# Designing a nanobody against a Clostridium histidine kinase

The target, a histidine kinase from Clostridium: MDKLLTKKDLAERWQVSERTIDQYRENRIIVPVKGIPCIRYNLQYIEKIEGCIPERATLRERKLEKELEEVKKERDCFKGILQTVLAESSKIISFQEKKVV

The starting nanobody, numbered sequentially along its chain: DVQLVESGGGLVQPGGSLRLSCAASGRTSSILITGWFRQAPGKEREFVVAISWNGITADAVSLEGRFTISRDNAKNTVYLQINSLRPEDTAVYYCASSPRYLFFRPGRLGDYDYWGQGTLVTVSS

This is the structural model for those sequences.
Amino acid sequence: MDKLLTKKDLAERWQVSERTIDQYRENRIIVPVKGIPCIRYNLQYIEKIEGCIPERATLRERKLEKELEEVKKERDCFKGILQTVLAESSKIISFQEKKVV
Amino acid sequence: DVQLVESGGGLVQPGGSLRLSCAASGRTSSILITGWFRQAPGKEREFVVAISWNGITADAVSLEGRFTISRDNAKNTVYLQINSLRPEDTAVYYCASSPRYLFFRPGRLGDYDYWGQGTLVTVSS
């Protein structure tokens, strides 16, 4: 395993209480190493999250991105439904033409 | 812009309690974190506690849980409850806010975009 950090190491690193680190873990802001019987954090993982996520996006931007993705899914669902309706309408019109004649 | 106004400071006796308020106005929907800082005479401004939009809190190591932060979104107000006051808690207390996630550095002064004017807390002996 690469270098592992304790809760105390993170508290000192970020200049916050250990209780703060517990809250971050409980809220999935940070994720400990899996598969060991104690709570430890991989140093490379910690360095990656320090550089990537909290400094580049606001909560508002993340909410907007999530809402945009949900709207895109809805649009694609409606597009699929409209395509199905168009295809079935063409079949119904063809069958009705045969019945009338 | 965001405007922050602190209130609730005053003179208190050791062992007492005090609640400070930070009322926000303006573009308050852009605020993602609100923090409290303090500056004692002759010392640098230091981090006390912070609260994020979704209620996650961070506090400084040295304060050992005597400082509790809470938020009332309906009033756009953040509160700092100070318990078991000691003479060394005498300082000007400032609230500050940022539109950025500051989970891994809630105590960095330069990351806060908006600051209040401060409210003085004096703990007499």

All structures and outcomes here come from computation, not from experiment.

## CDR2 and CDR3

Could R100I with Y112W cost the binder some of its grip on the target? No, the predicted grip stays about the same, and the starting design remains the baseline. Binder Arg100 only grazes target Glu55, and Ile100 grazes target Pro54 instead. Position 112 makes no lasting contact either way. The binder shifts, and its Asp59 loses a salt bridge to target Arg19 without evident net cost.

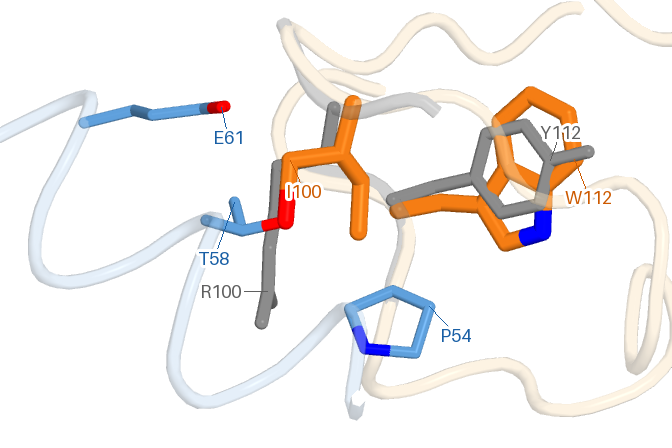
R100I and Y112W near target Pro54, Thr58 and Glu61, with the old binder overlaid on the new pose (old side chains gray, new ones orange, target residues blue). Each close-up shows one of several predicted models, with close polar atoms joined by dashes; the text goes by what most predictions agree on, which may be fewer bonds.

For the A58F, F104P mutant, which way does binding move, if at all? Downward: predicted binding deteriorates. In the baseline, binder Ala58 rests on target Thr20, and Phe104 lies against target Trp14, Ile29, Ile49 and Glu50. The mutant cannot be placed reliably. Proline may cover that largely hydrophobic patch poorly, or phenylalanine may crowd position 58.

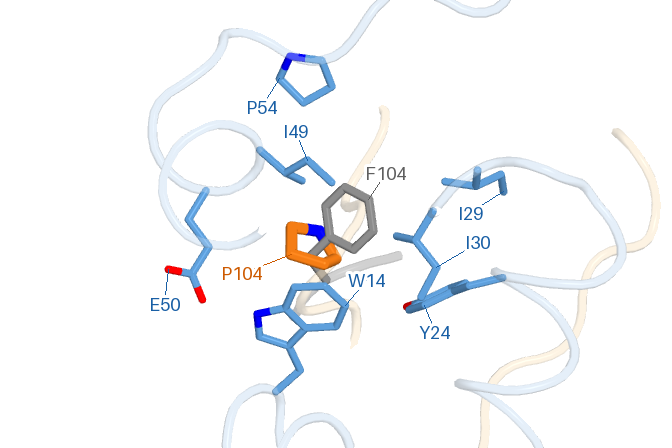
F104P amid target Trp14, Tyr24, Ile29, Ile49 and Glu50.

Is the A58S, F103I mutant a weaker or stronger partner for the target? Stronger, the prediction suggests, and it becomes the baseline. Binder Ser58 trades alanine's packing on target Thr20 for a hydrogen bond to target Tyr24. Binder Ile103 keeps the backbone hydrogen bond to Tyr24 and the contact with target Ile29, but no longer packs against Tyr24. The new hydroxyl plausibly helps, though neither mutation is tested alone.

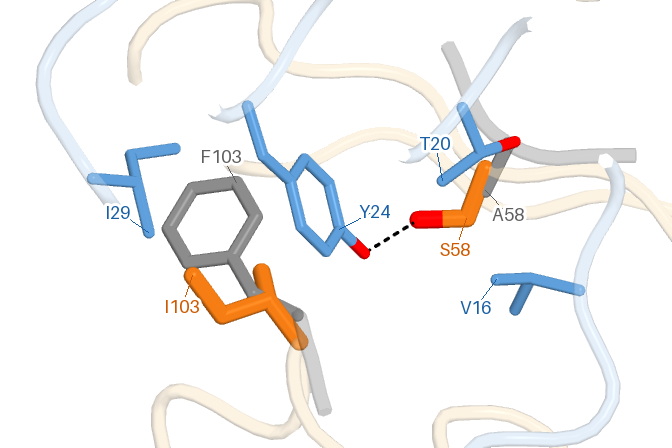
F103I and A58S beside target Val16, Thr20, Tyr24 and Ile29.

## CDR1 and the surface around target Tyr24

Could I31T, L32Y and R100G loosen the binder's hold? Yes, the modelled hold loosens greatly. Binder Leu32 and Arg100 both brush target Glu55 in the baseline, whereas the mutant sits differently and none of its new residues keeps a contact. Such faint lost contacts do not explain so large a drop.

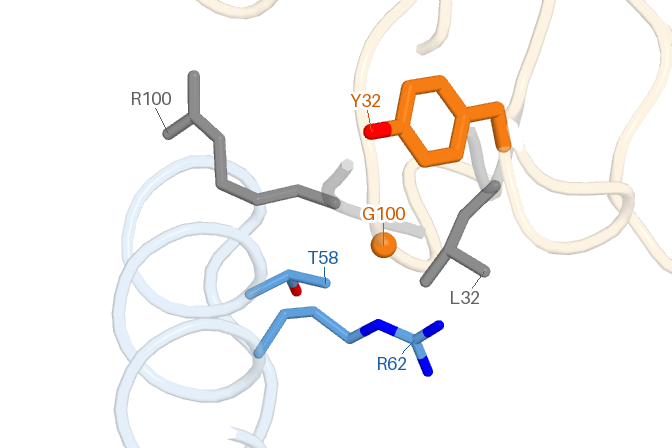
L32Y and R100G near target Thr58 and Arg62, with the old binder overlaid on the new pose.

In which direction, if any, do L32V, S58R and I103L move binding? Computed binding declines. Binder Arg58 lies against target Thr20 and Tyr24 but lacks serine's hydrogen bond. Leu103 adds packing against Tyr24, and Val32 skims target Ala57 and Arg62 as the binder moves. Replacing a small hydrogen-bonding residue with a bulky one may outweigh the added packing.

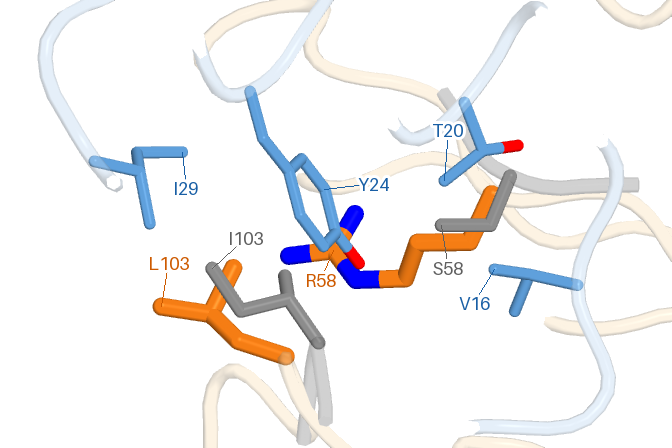
I103L and S58R beside target Val16, Thr20, Tyr24 and Ile29.

Do T57L and Y101L make a weaker or stronger partner? Weaker, by prediction. Binder Thr57 hydrogen-bonds to target Gln23 through both backbone and side chain, while Leu57 merely leans on it, a likely poorer match for an amide. Of binder Tyr101's light contacts with target Ile29, Ile53 and Pro54, Leu101 retains only Ile53. New packing between binder Val61 and target Ser17 does not compensate.

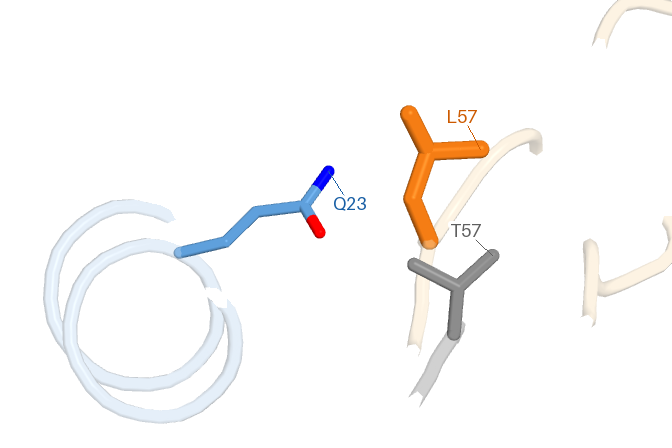
T57L beside target Gln23.

Could L32G, I33M and I103F cost the binder some grip? No, the predicted grip tightens, and this mutant becomes the baseline. The restored Phe103 again packs against target Tyr24. Gly32 just reaches target Arg56 and Met33 makes no stable contact, but the backbones of binder Ser29, Ile31 and Pro99 now hydrogen-bond to Arg56. Removing the leucine side chain may let the loops settle around that arginine, although the credit cannot be divided among the mutations.

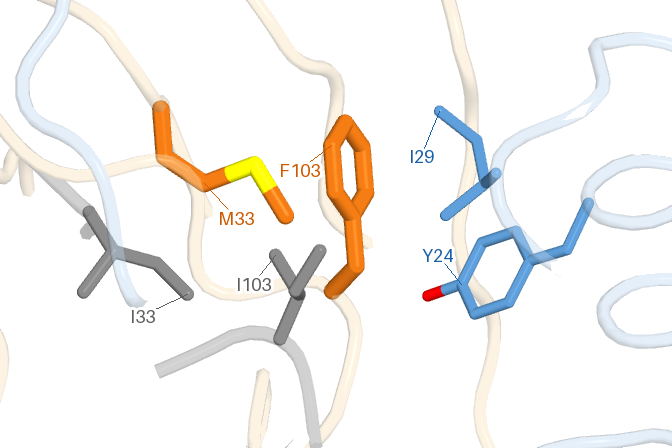
I103F and I33M, shown with target Tyr24 and Ile29.

## Binder Asp59 and the CDR3 side chains

For the D59G, R100T mutant, what is the direction of any change in binding? Steeply downward, in the model. Binder Gly59 keeps the backbone bonds to target Ser17 and Thr20, but loses the carboxylate's hydrogen bonds to them and its salt bridge to target Arg19. Thr100 gives up the packing that Arg100 now makes on target Ile53 and Glu55. The binder shifts, its Ile31, Trp53 and Pro99 release target Arg56, and Trp53 meets target Arg62 instead. Either mutation could be responsible.

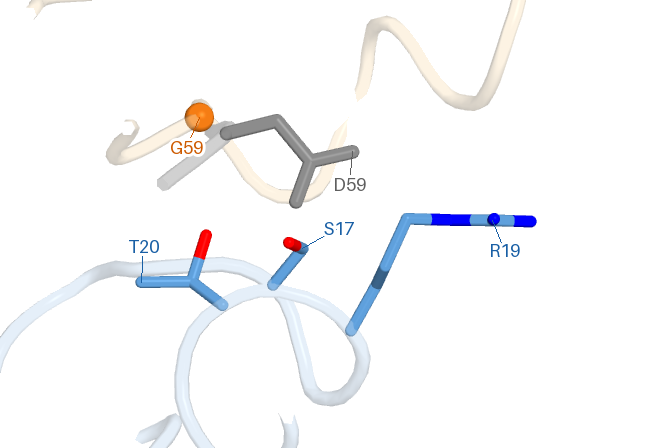
D59G beside target Ser17, Arg19 and Thr20.

Is the S30G, D59Y, F104R mutant a weaker or stronger partner? Much weaker, the calculation suggests, and it yields no dependable pose. Binder Ser30 only brushes target Arg56 and Ala57, so the other mutations are likelier causes. Tyrosine removes the charge facing target Arg19, and arginine replaces a ring nestled among target Trp14, Tyr24, Ile29, Ile30, Ile49 and Glu50.

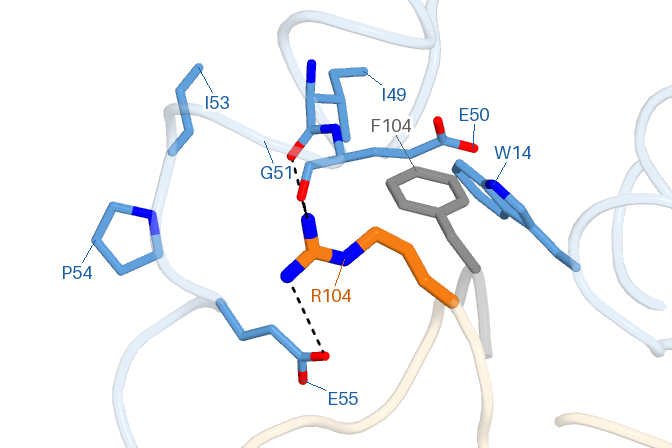
F104R near target Trp14, Ile49, Glu50 and Ile53.

Might S29T, Y101R and F104R weaken the grip? Yes, the predicted grip loosens sharply. In the baseline, binder Ser29 bonds to target Arg56, while Tyr101 lies along target Pro54, Glu55 and Arg56. The mutant's placement is too uncertain to assign contacts. It shares F104R with the previous mutant, which suggests, without proving, that charge suits the hydrophobic patch poorly.

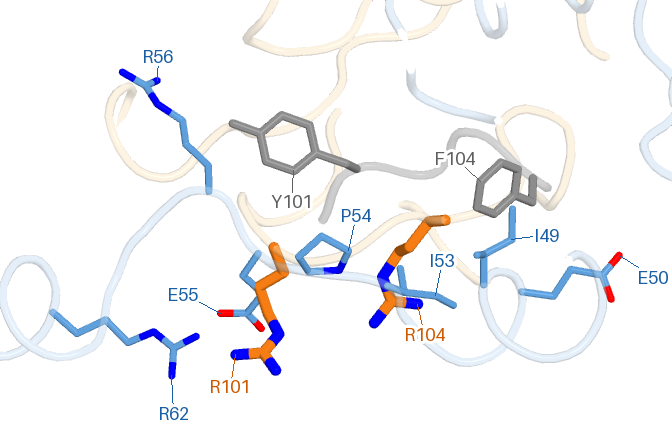
F104R and Y101R overlaid on the earlier pose, near target Ile49, Glu50, Pro54 and Arg56.

## Around target Ile29 and Ile53

Which way, if either, does binding go with I56V and R100N? Modelled binding goes down. Binder Val56 still touches target Tyr24 and Asn27 but loses Ile29, and Asn100 keeps target Ile53 but loses Glu55. Both side chains are shorter, so reduced reach is a reasonable explanation.

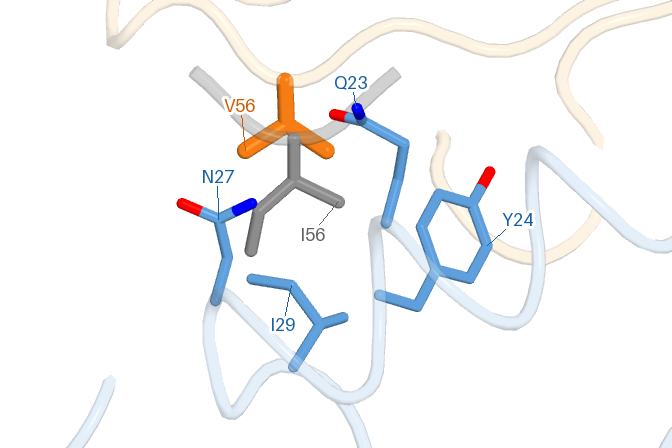
I56V beside target Gln23, Tyr24, Asn27 and Ile29.

Do S58A and R100I give a weaker or stronger partner? Weaker, it appears from the prediction. Binder Ala58 has no hydroxyl to offer target Tyr24, and Ile100 exchanges packing on target Ile53 and Glu55 for a glancing contact with Pro54. The pose changes, and binder Ser29, Ile31 and Trp53 lose target Arg56.

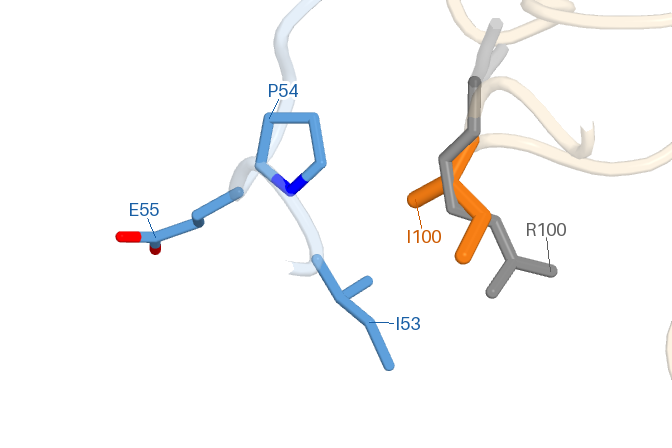
R100I beside target Ile53, Pro54 and Glu55.

Could R100I with L109G cost some grip? Yes, the computed grip slackens. Binder Ile100 rests against target Pro54, while position 109 has no consistent contact before or after. Again the binder moves and the same contacts with target Arg56 disappear, pointing to the shared R100I. The starting design lacks those contacts, which may be why it tolerates that mutation.

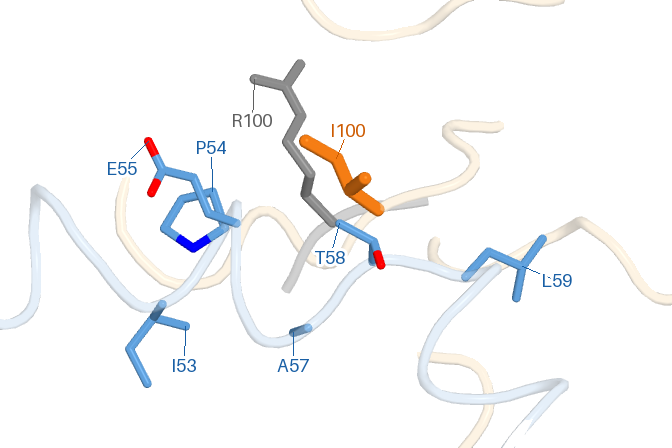
R100I near target Ile53, Pro54, Glu55 and Ala57.

For the I56L, R105S mutant, does binding move up or down? Neither: predicted binding is about level, and the baseline stands. Binder Leu56 swaps target Tyr24 for Gln23, keeps Asn27 and, unlike valine, still reaches Ile29. Ser105 drops arginine's contact with target Ile53, which therefore seems dispensable here.

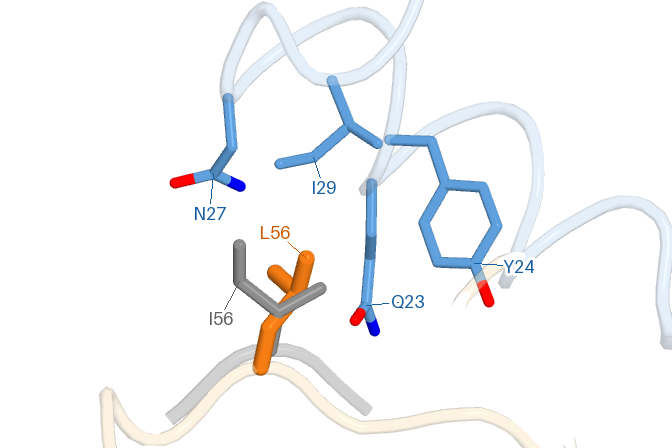
I56L beside target Gln23, Tyr24, Asn27 and Ile29.

## Around target Arg56 and Arg19

Is the S29A, Y101H mutant a weaker or stronger partner? Far weaker, the model indicates. Binder His101 lies on target Thr58, abandoning tyrosine's packing along Pro54 to Arg56 and its backbone bond to Pro54. In the altered pose, Ala29 only grazes target Arg62, and binder positions 29, 31, 53 and 99 all lose Arg56. Even backbone bonds seem to depend on side chains holding the loops in place.

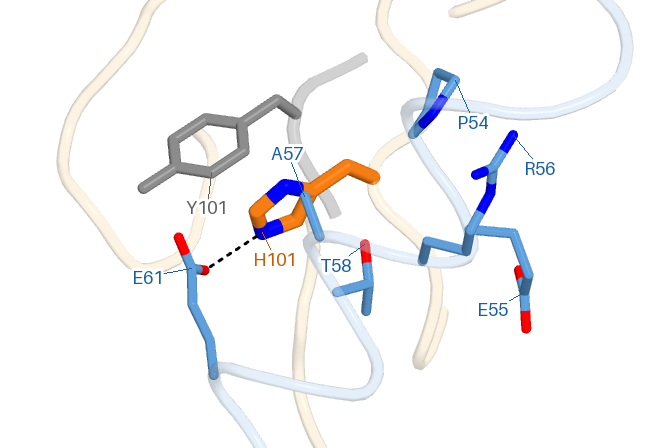
Y101H near target Pro54, Glu55, Arg56 and Thr58.

Could I31F, D59E and L102F loosen the hold on the target? Yes, the predicted hold loosens greatly. Binder Glu59 preserves the backbone bonds and the salt bridge to target Arg19, but not the side-chain hydrogen bonds to Ser17 and Thr20. Phe31 skims target Glu65, and Phe102 loses leucine's slight contact with target Ile53. The binder shifts, and its positions 29, 31, 53 and 99 again release target Arg56. The longer acid, the bulkier rings or both may be at fault.

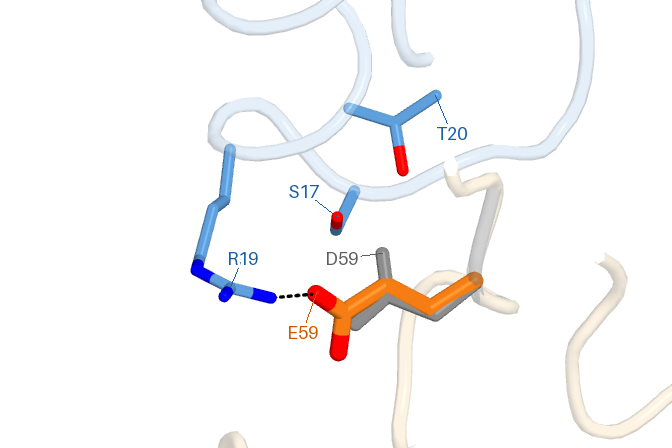
D59E beside target Ser17, Arg19 and Thr20, with the old binder overlaid on the new pose.

## The whole interface

The best design carries L32G, I33M and A58S, with Phe103 restored, and is predicted to bind far better than the start: DVQLVESGGGLVQPGGSLRLSCAASGRTSSIGMTGWFRQAPGKEREFVVAISWNGITSDAVSLEGRFTISRDNAKNTVYLQINSLRPEDTAVYYCASSPRYLFFRPGRLGDYDYWGQGTLVTVSS

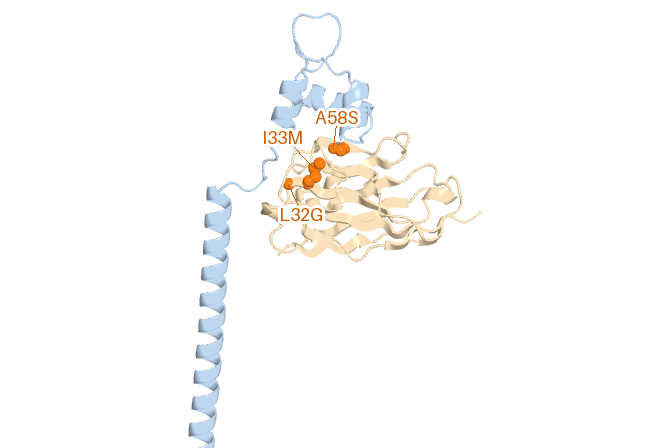
The final complex, with the target pale blue, the binder pale orange and side chains that differ from the start as orange spheres.

Although the mutations are only seen in combination, the predictions favor a consistent pattern. On the target's hydrophobic surface, they favor aromatic rings in the binder: Phe104 against target Trp14, Ile29 and Ile49, and Phe103 against Tyr24. Beside them, binder position 56 suits isoleucine or leucine, long enough to reach target Ile29.

On the polar surface, they favor short hydrogen-bonding side chains: binder Thr57 for target Gln23, Ser58 for target Tyr24, and Asp59 for target Ser17, Arg19 and Thr20. Target Arg56 is best held by the binder's CDR1 backbone, Trp53 and Pro99, an arrangement seen with glycine at 32 and with Arg100 and Tyr101 lying along the target's loop.

The predictions disfavor designs that put proline or arginine at binder position 104, add bulk at 58, replace Asp59 even with glutamate, or pull the loops away from target Arg56.